# Antibody Fv variants against a Paenibacillus DUF7662 domain-containing protein

Target, the DUF7662 domain-containing protein from Paenibacillus (possibly a single domain of it): MNDYKPLGRYLFGQSKQTVTLTFEEVERILGFKLPPSATMQPHWWSNTILDSSSQSIAWLKAFWRVSRVELGQRKRVTFVRSEIA

Starting Fv, numbered sequentially along each chain: VH: EVQLLESGGGLVQPGGSLRLSCAASGFTFSSYLMSWVRQAPGKGLEWVSSISPSSSIIYYADSVKGRFTISRDNSKNTLYLQMNSLRAEDTAVYYCARGFSYDDYSPNGLGVWGQGTTVTVSS VL: QAVLTQPASLSASPGASASLTCTLRSGINVGYIGIYWYQQKPGSPPQYLLRYNSDSDKQQGSGVPSRFSGSKDASANAGILLISGLQSEDEADYYCMIWDVDSWVFGGGTKLTVL

A model of the two together, with the target as the first chain:
């Protein structure tokens, strides 16, 4: 079972309003590889909670939202602080 | 000068209710995550609840879920804690604490604390 | 297993240094979490001391002397509050805190005695 809580703990502790992480950096924070859907489908990073296993719970509950996903060569995600989930 | 002032503490019987208030001044209250933290006599700090600026995100400690309700009135710069079904283990000093701001990159964490208000739950 | 573990007490002499530890449970990596430190004197509310994430991402509380500093011990999975040049006024309870998913979590606190 993939546990995305480490990303939420990490983001909450950041002192910036915007944080950009490569997928590799996200994997180092998580301690496991991102699933293929995260690296191939931008909607995997959506700010939607569908059920209790949704990965978005990790960053939304930490008061962050995904603002941008860059696939291809850059392979990175940008988070912004936001009250609204 | 940033200030937080709690009120509404007192003596109450088990099963009773009490409403705490925290008056805020000296900062833009509506931009801050706010929290209640309590401390039982001779014990450590225990986080109770947090509420986001617009009240859209609210969290409770498991020990108070279903019994306590946090709320805020941004027009009055006031944080509230409605405490129902009180138990002896709820006896504590209750602190109001200011968290981070969404507007100005303020420090994360509980940076400003009130003096506390004492709640005693006793038969 | 408690989320954060602190020793119950620690003693040190005036002028010496004290190293207060805050150990995270397994499953939370100290390298990827900000650690907050608070001082509390008897009869007073807690006072924010500092946040430490890394040497390039840290914050001293307003008015907190530079002799208070944070660090981490990755091998022990612990945050560290270092108080150098101890003064009698540093005798207090010290708490660490983290944000854990949907809640603030405090350690149990360390009573520092300056003898």

All structures and binding effects described here were computed rather than measured and, however plausible, remain predictions.

## Light-chain I28F

Light-chain I28F left predicted affinity about the same as that of the starting Fv, which remained the working design. In CDR-L1, both isoleucine and phenylalanine rested against target R9, and the larger ring found no additional partner.

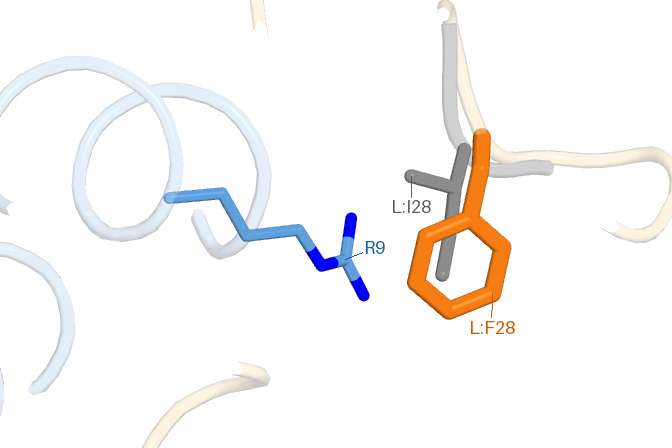
Light-chain I28F is shown beside target R9, with the old side chain gray, the new one orange and the target blue. Only one of the repeated predictions is pictured each time, with dashes for its possible hydrogen bonds; some don't hold up in repeat predictions, and the text doesn't count them.

## Heavy-chain Y102L

Heavy-chain Y102L scored above the working design and was carried forward. The CDR-H3 tyrosine had contacted target F63, S82 and E83, with a hydrogen bond from its backbone to Q17. Leucine instead lay against target R81 and E83. A smaller aliphatic side chain may have fitted better, although the contacts alone did not explain the gain.

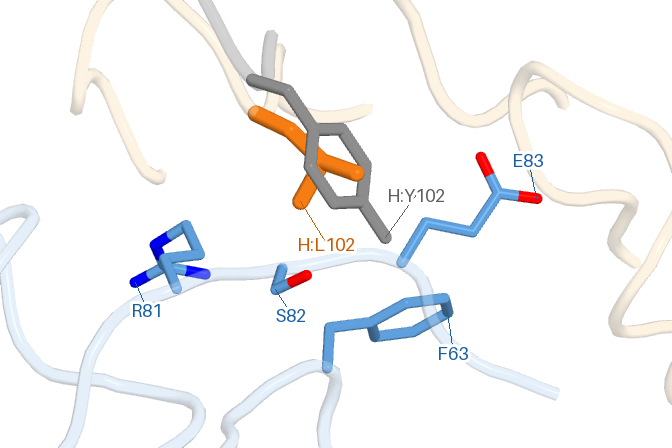
Heavy-chain Y102L is shown with target F63, R81, S82 and E83.

## Light-chain D57Y

Predicted affinity was lower with light-chain D57Y, which was set aside. The CDR-L2 aspartate had hydrogen-bonded to target S15, whereas tyrosine leaned against Q14. This target loop appeared to suit a short hydrogen-bond acceptor better than a bulky ring.

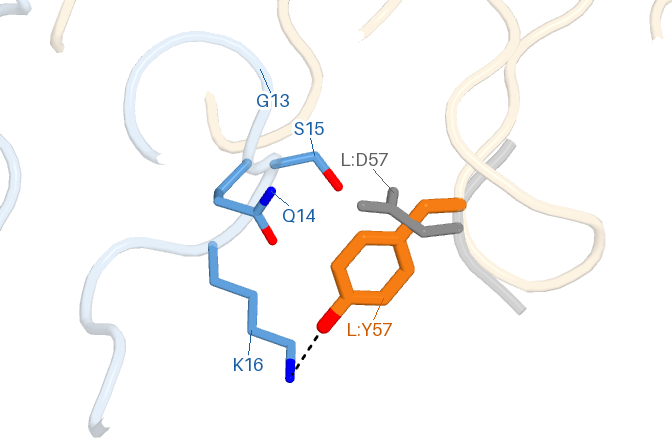
Light-chain D57Y is shown with target G13, Q14, S15 and K16.

## Heavy-chain S55T + light-chain D102E

Heavy-chain S55T + light-chain D102E came out about level in the prediction and was not kept. Serine and threonine in CDR-H2 both only grazed target E83. In CDR-L3, glutamate formed a salt bridge with target K61, where the working design's aspartate had no stable contact, but this brought no evident net benefit.

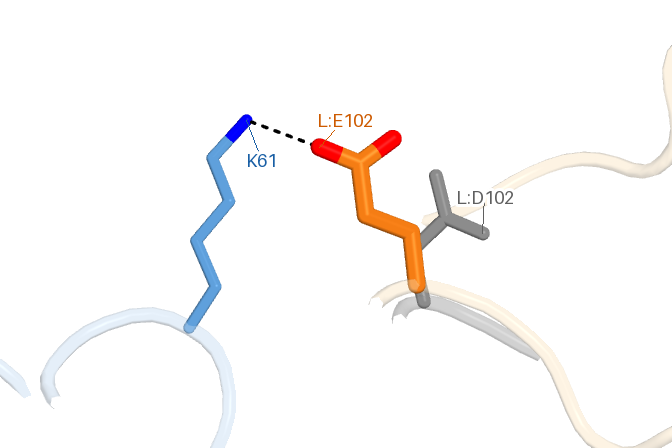
Light-chain D102E is shown beside target K61.

## Light-chain I33D + W99L

Light-chain I33D + W99L scored far below the working design and was dropped. I33 in CDR-L1 had touched target R9, and W99 in CDR-L3 had lain against target F12 and F63. The variant could not be placed reliably on the target, so its contacts offered no way to divide the loss between the mutations.

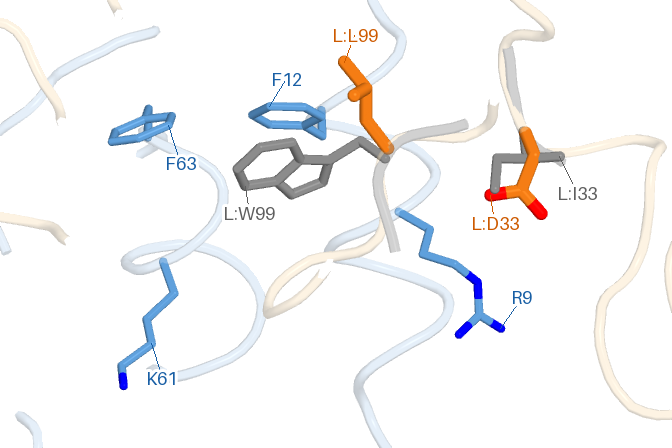
Light-chain I33D + W99L is shown with target R9, F12, K61 and F63.

## Light-chain I33D

Light-chain I33D alone was computed to be strongly unfavorable and was rejected. Aspartate still touched target R9, as isoleucine had, but formed no salt bridge despite its opposite charge. The position may need a hydrophobic side chain, since shielding a carboxylate from water is costly. This mutation could account for the preceding loss, leaving the effect of light-chain W99L unresolved.

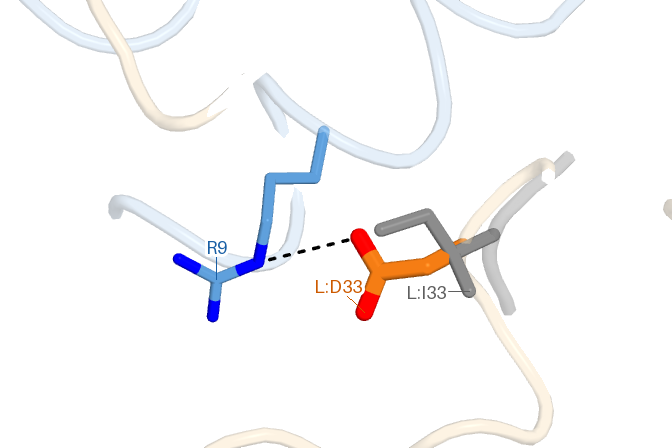
Light-chain I33D is shown beside target R9.

## Heavy-chain P107N + light-chain W99F

Heavy-chain P107N + light-chain W99F came out ahead in the prediction and became the working design. Phenylalanine preserved the tryptophan's contacts with target F12 and F63 and added A62. In CDR-H3, asparagine gave up the proline's contacts with target Q14 and S15, while neighboring heavy-chain N108 gained hydrogen bonds to the target backbone at G13 and Q14. A better-fitting ring, a rearranged loop or both may have contributed.

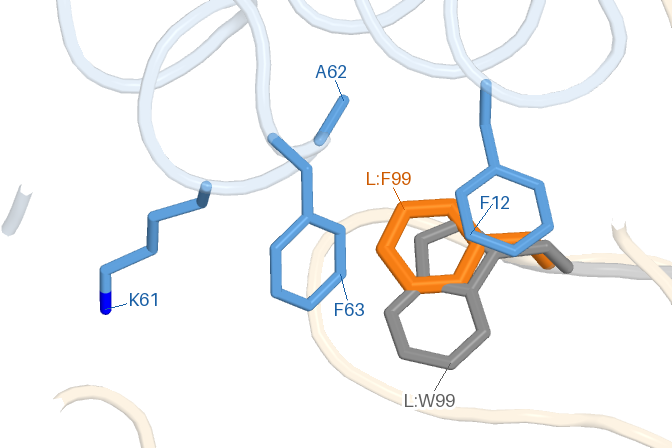
Light-chain W99F is shown with target F12, K61, A62 and F63.

## Heavy-chain G109V

Heavy-chain G109V was computed to be roughly neutral and was not adopted. Valine reached target F12 from a CDR-H3 position where glycine had made no lasting contact. However, heavy-chain Y105 lost contact with target K16 and heavy-chain N108 lost its bond to G13, possibly offsetting the added packing.

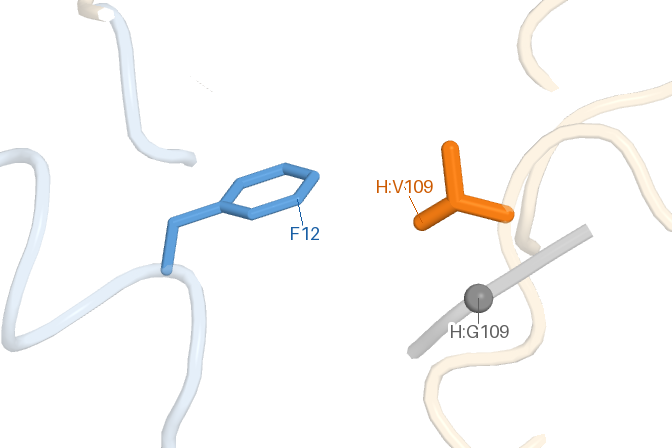
Heavy-chain G109V is shown beside target F12.

## Heavy-chain F100R + N108L

The heavy-chain F100R + N108L variant was expected to be a weaker binder and was discarded. In CDR-H3, arginine kept the phenylalanine's contacts with target F12 and F63 but brought a positive charge close to target R81. Leucine could not reproduce the asparagine's hydrogen bonds to the target backbone at F12, G13 and Q14. Repulsion and lost hydrogen bonding were both plausible causes.

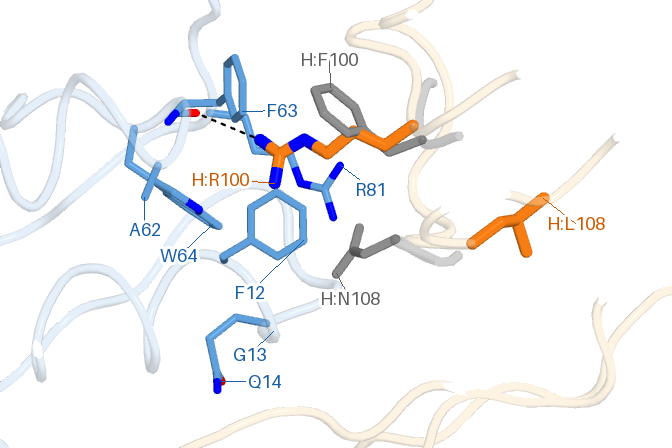
Heavy-chain F100R + N108L is shown with target residues including F12, G13, Q14, F63 and R81.

## Heavy-chain F100L + light-chain F99S

With heavy-chain F100L + light-chain F99S, predicted affinity was much lower, and the working design stood. Both phenylalanines had contacted target F12 and F63, and the light-chain ring had also reached A62. Leucine retained only F63 and serine only F12. Removing both rings probably left this hydrophobic patch poorly covered, though neither mutation was tested alone.

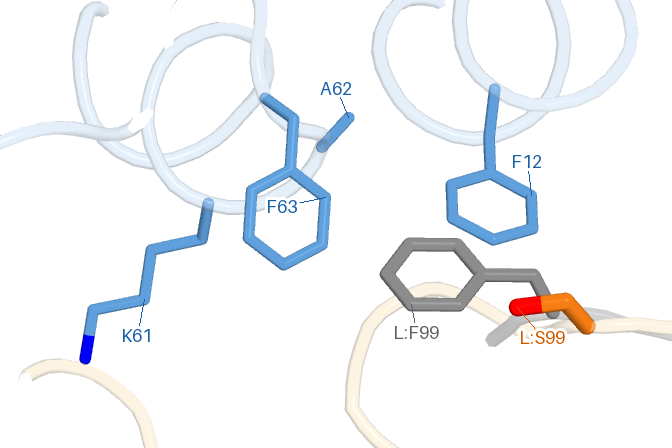
Light-chain F99S is shown with target F12, K61, A62 and F63.

## Light-chain I28F in the updated background

Light-chain I28F again scored about level with the working design and was not retained. The ring preserved the isoleucine's contact with target R9. A close approach between the like charges of light-chain R25 and target R9 disappeared, but so did hydrogen bonds from heavy-chain N108 to target G13 and from light-chain R51 to target S15.

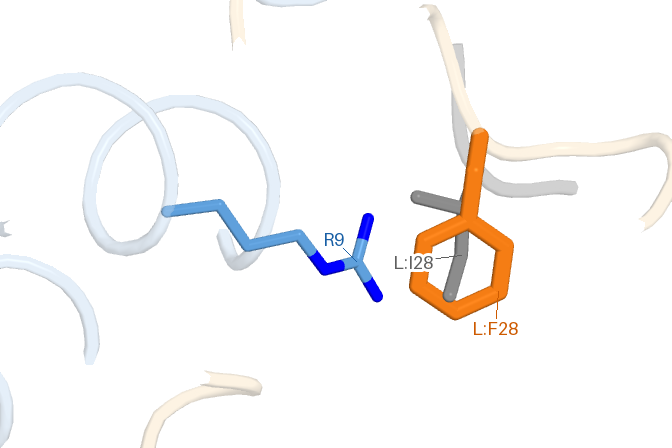
Light-chain I28F is shown beside target R9.

## Heavy-chain L33E + S52M

Heavy-chain L33E + S52M came out far behind in the prediction and was dropped. The CDR-H1 leucine had rested on target F63, whereas glutamate found no consistent partner. Methionine in CDR-H2 touched target F63 and E83 but lacked the serine's hydrogen bond to E83. The loss may have reflected a charge beside a hydrophobic surface, the missing hydroxyl or both.

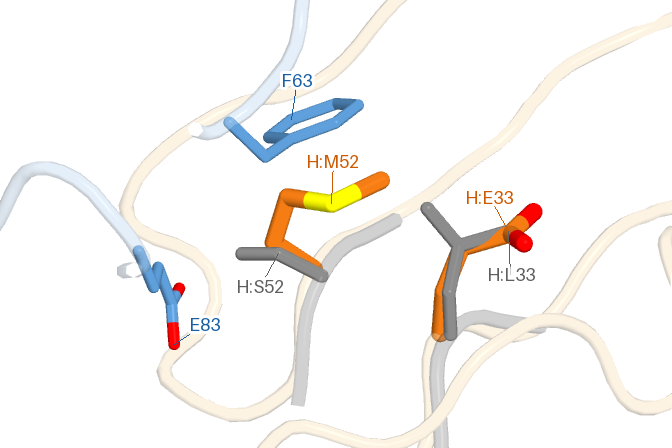
Heavy-chain L33E + S52M is shown with target F63 and E83.

## Heavy-chain S54W

Predicted affinity was essentially unchanged by heavy-chain S54W, which was not kept. Tryptophan replaced the serine's side-chain hydrogen bond to target E83 with packing, while the backbone hydrogen bond persisted. Nearby heavy-chain S56 gained a bond from its own backbone to E83, which may have helped compensate.

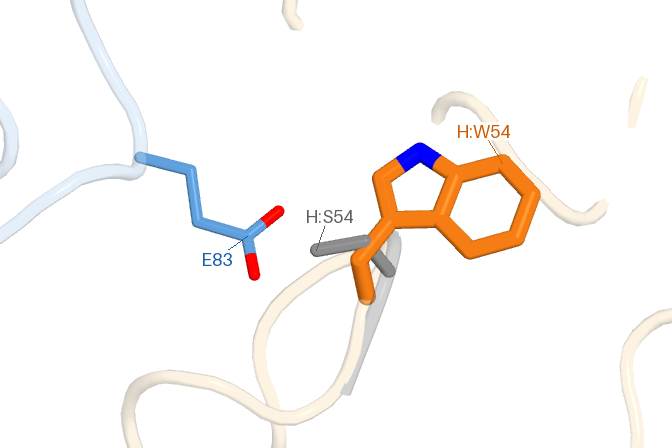
Heavy-chain S54W is shown beside target E83.

## Light-chain F99M + W104L

Light-chain F99M + W104L was computed to be unfavorable and was set aside. Methionine kept the contact with target F12 but lost A62 and F63. Leucine made no stable contact where tryptophan had met F12 and F63. Together, these changes suggested that CDR-L3 covered the target's phenylalanines better with aromatic side chains.

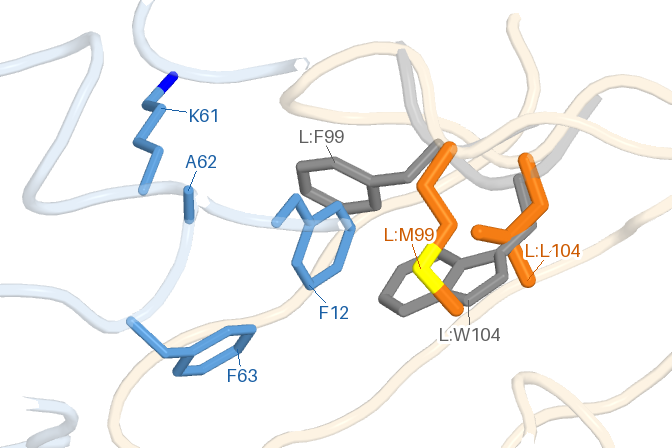
Light-chain F99M + W104L is shown with target F12, K61, A62 and F63.

## Heavy-chain S52G + light-chain I28N

Heavy-chain S52G + light-chain I28N scored below the working design and was not adopted. Glycine lost the serine's hydrogen bond to target E83 and scarcely reached that residue, while asparagine exchanged packing against target R9 for a hydrogen bond. Heavy-chain N108 also lost its bonds to target G13 and Q14, so the missing hydroxyl was only one possible cause.

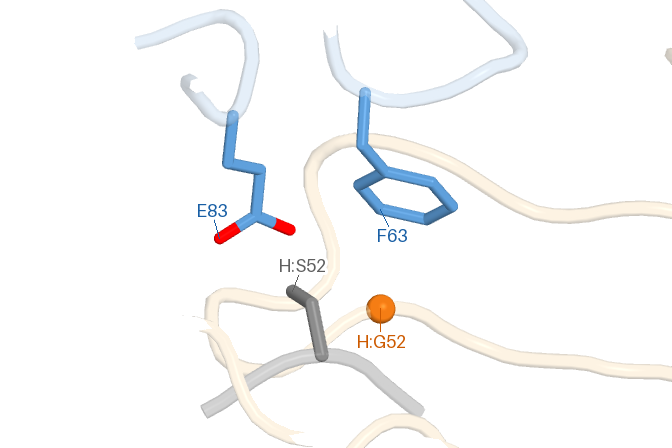
Heavy-chain S52G is shown with target F63 and E83.

## Heavy-chain L33K + S56P

Heavy-chain L33K + S56P gave lower predicted affinity and was rejected. Lysine maintained the leucine's contact with target F63, though it introduced a charge. Proline, which has neither a hydroxyl nor a backbone NH, lost the serine's hydrogen bonds to target E83. Heavy-chain S52 also disengaged from E83, suggesting a wider disturbance of CDR-H2.

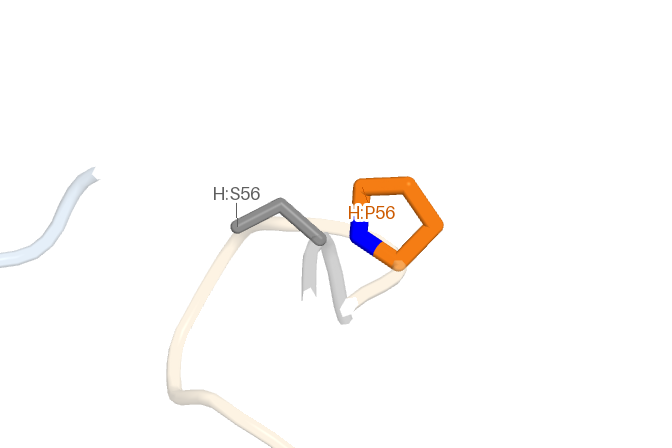
Heavy-chain S56P is shown with the old binder laid onto the new pose and no target residue near enough to draw.

## Heavy-chain I57L + light-chain I28F

The heavy-chain I57L + light-chain I28F variant was expected to be a stronger binder and became the working design. In CDR-H2, leucine contacted target K61 and F63, where isoleucine had met F63 and E83. Light-chain position 28 stayed against target R9. Elsewhere, light-chain D102 gained a salt bridge with target K5, and heavy-chain N108 traded its bonds to G13 and Q14 for packing against F12. Because I28F alone had been neutral in this background, the gain probably depended on I57L, either by itself or in combination.

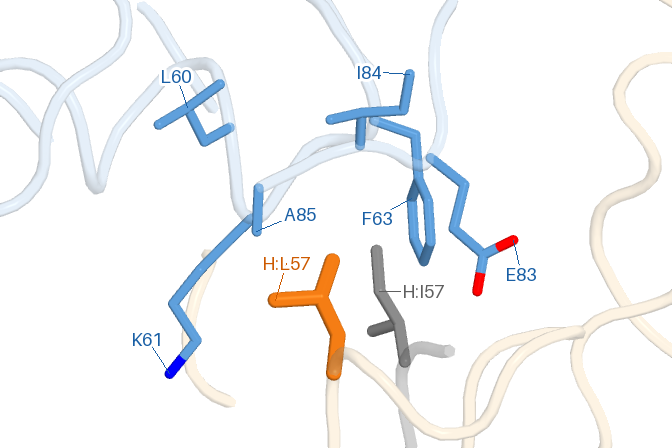
Heavy-chain I57L is shown with target residues including L60, K61, F63 and E83.

## Heavy-chain I57L + Y102L + P107N and light-chain I28F + W99F

The best design overall carried these mutations, scored far above the starting Fv and had a confidently modelled interface.

Final sequence: VH: EVQLLESGGGLVQPGGSLRLSCAASGFTFSSYLMSWVRQAPGKGLEWVSSISPSSSLIYYADSVKGRFTISRDNSKNTLYLQMNSLRAEDTAVYYCARGFSLDDYSNNGLGVWGQGTTVTVSS VL: QAVLTQPASLSASPGASASLTCTLRSGFNVGYIGIYWYQQKPGSPPQYLLRYNSDSDKQQGSGVPSRFSGSKDASANAGILLISGLQSEDEADYYCMIFDVDSWVFGGGTKLTVL

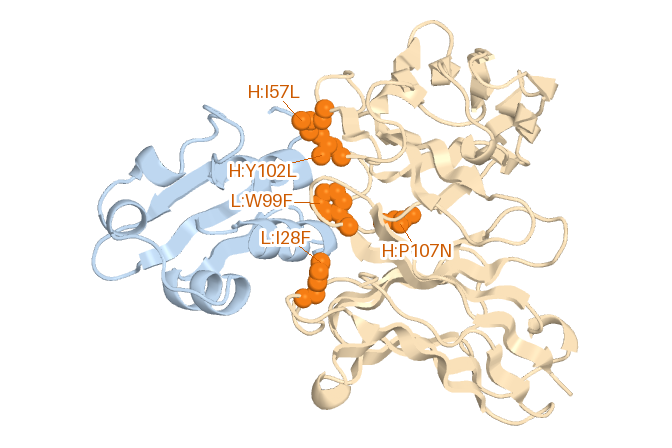
The whole final complex is shown with the target pale blue, the binder pale orange and side chains differing from the start as orange spheres.

## What the predictions favored

The predictions favored a hydrophobic cover over target F12 and F63, built from aromatic rings at heavy-chain 59 and 100 and light-chain 99 and 104, with leucines at heavy-chain 33 and 57. Beside it, the hydroxyls of heavy-chain S52 and S56 bonded to target E83, while position 54 tolerated tryptophan and position 102 favored leucine over tyrosine. Short polar side chains at heavy-chain N108 and light-chain D57 suited the target segment from F12 to S15. Light-chain D100 and D102 paired with target R9, K5 and K61, yet light-chain 33 strongly favored isoleucine over aspartate even next to R9.

The clearest changes to avoid were aspartate at light-chain 33 and tyrosine at light-chain 57. On evidence from paired mutations only, the predictions also disfavored removing the central aromatic rings, placing a charge at heavy-chain 33 or 100, and giving up the hydrogen-bonding side chains at heavy-chain 52, 56 and 108.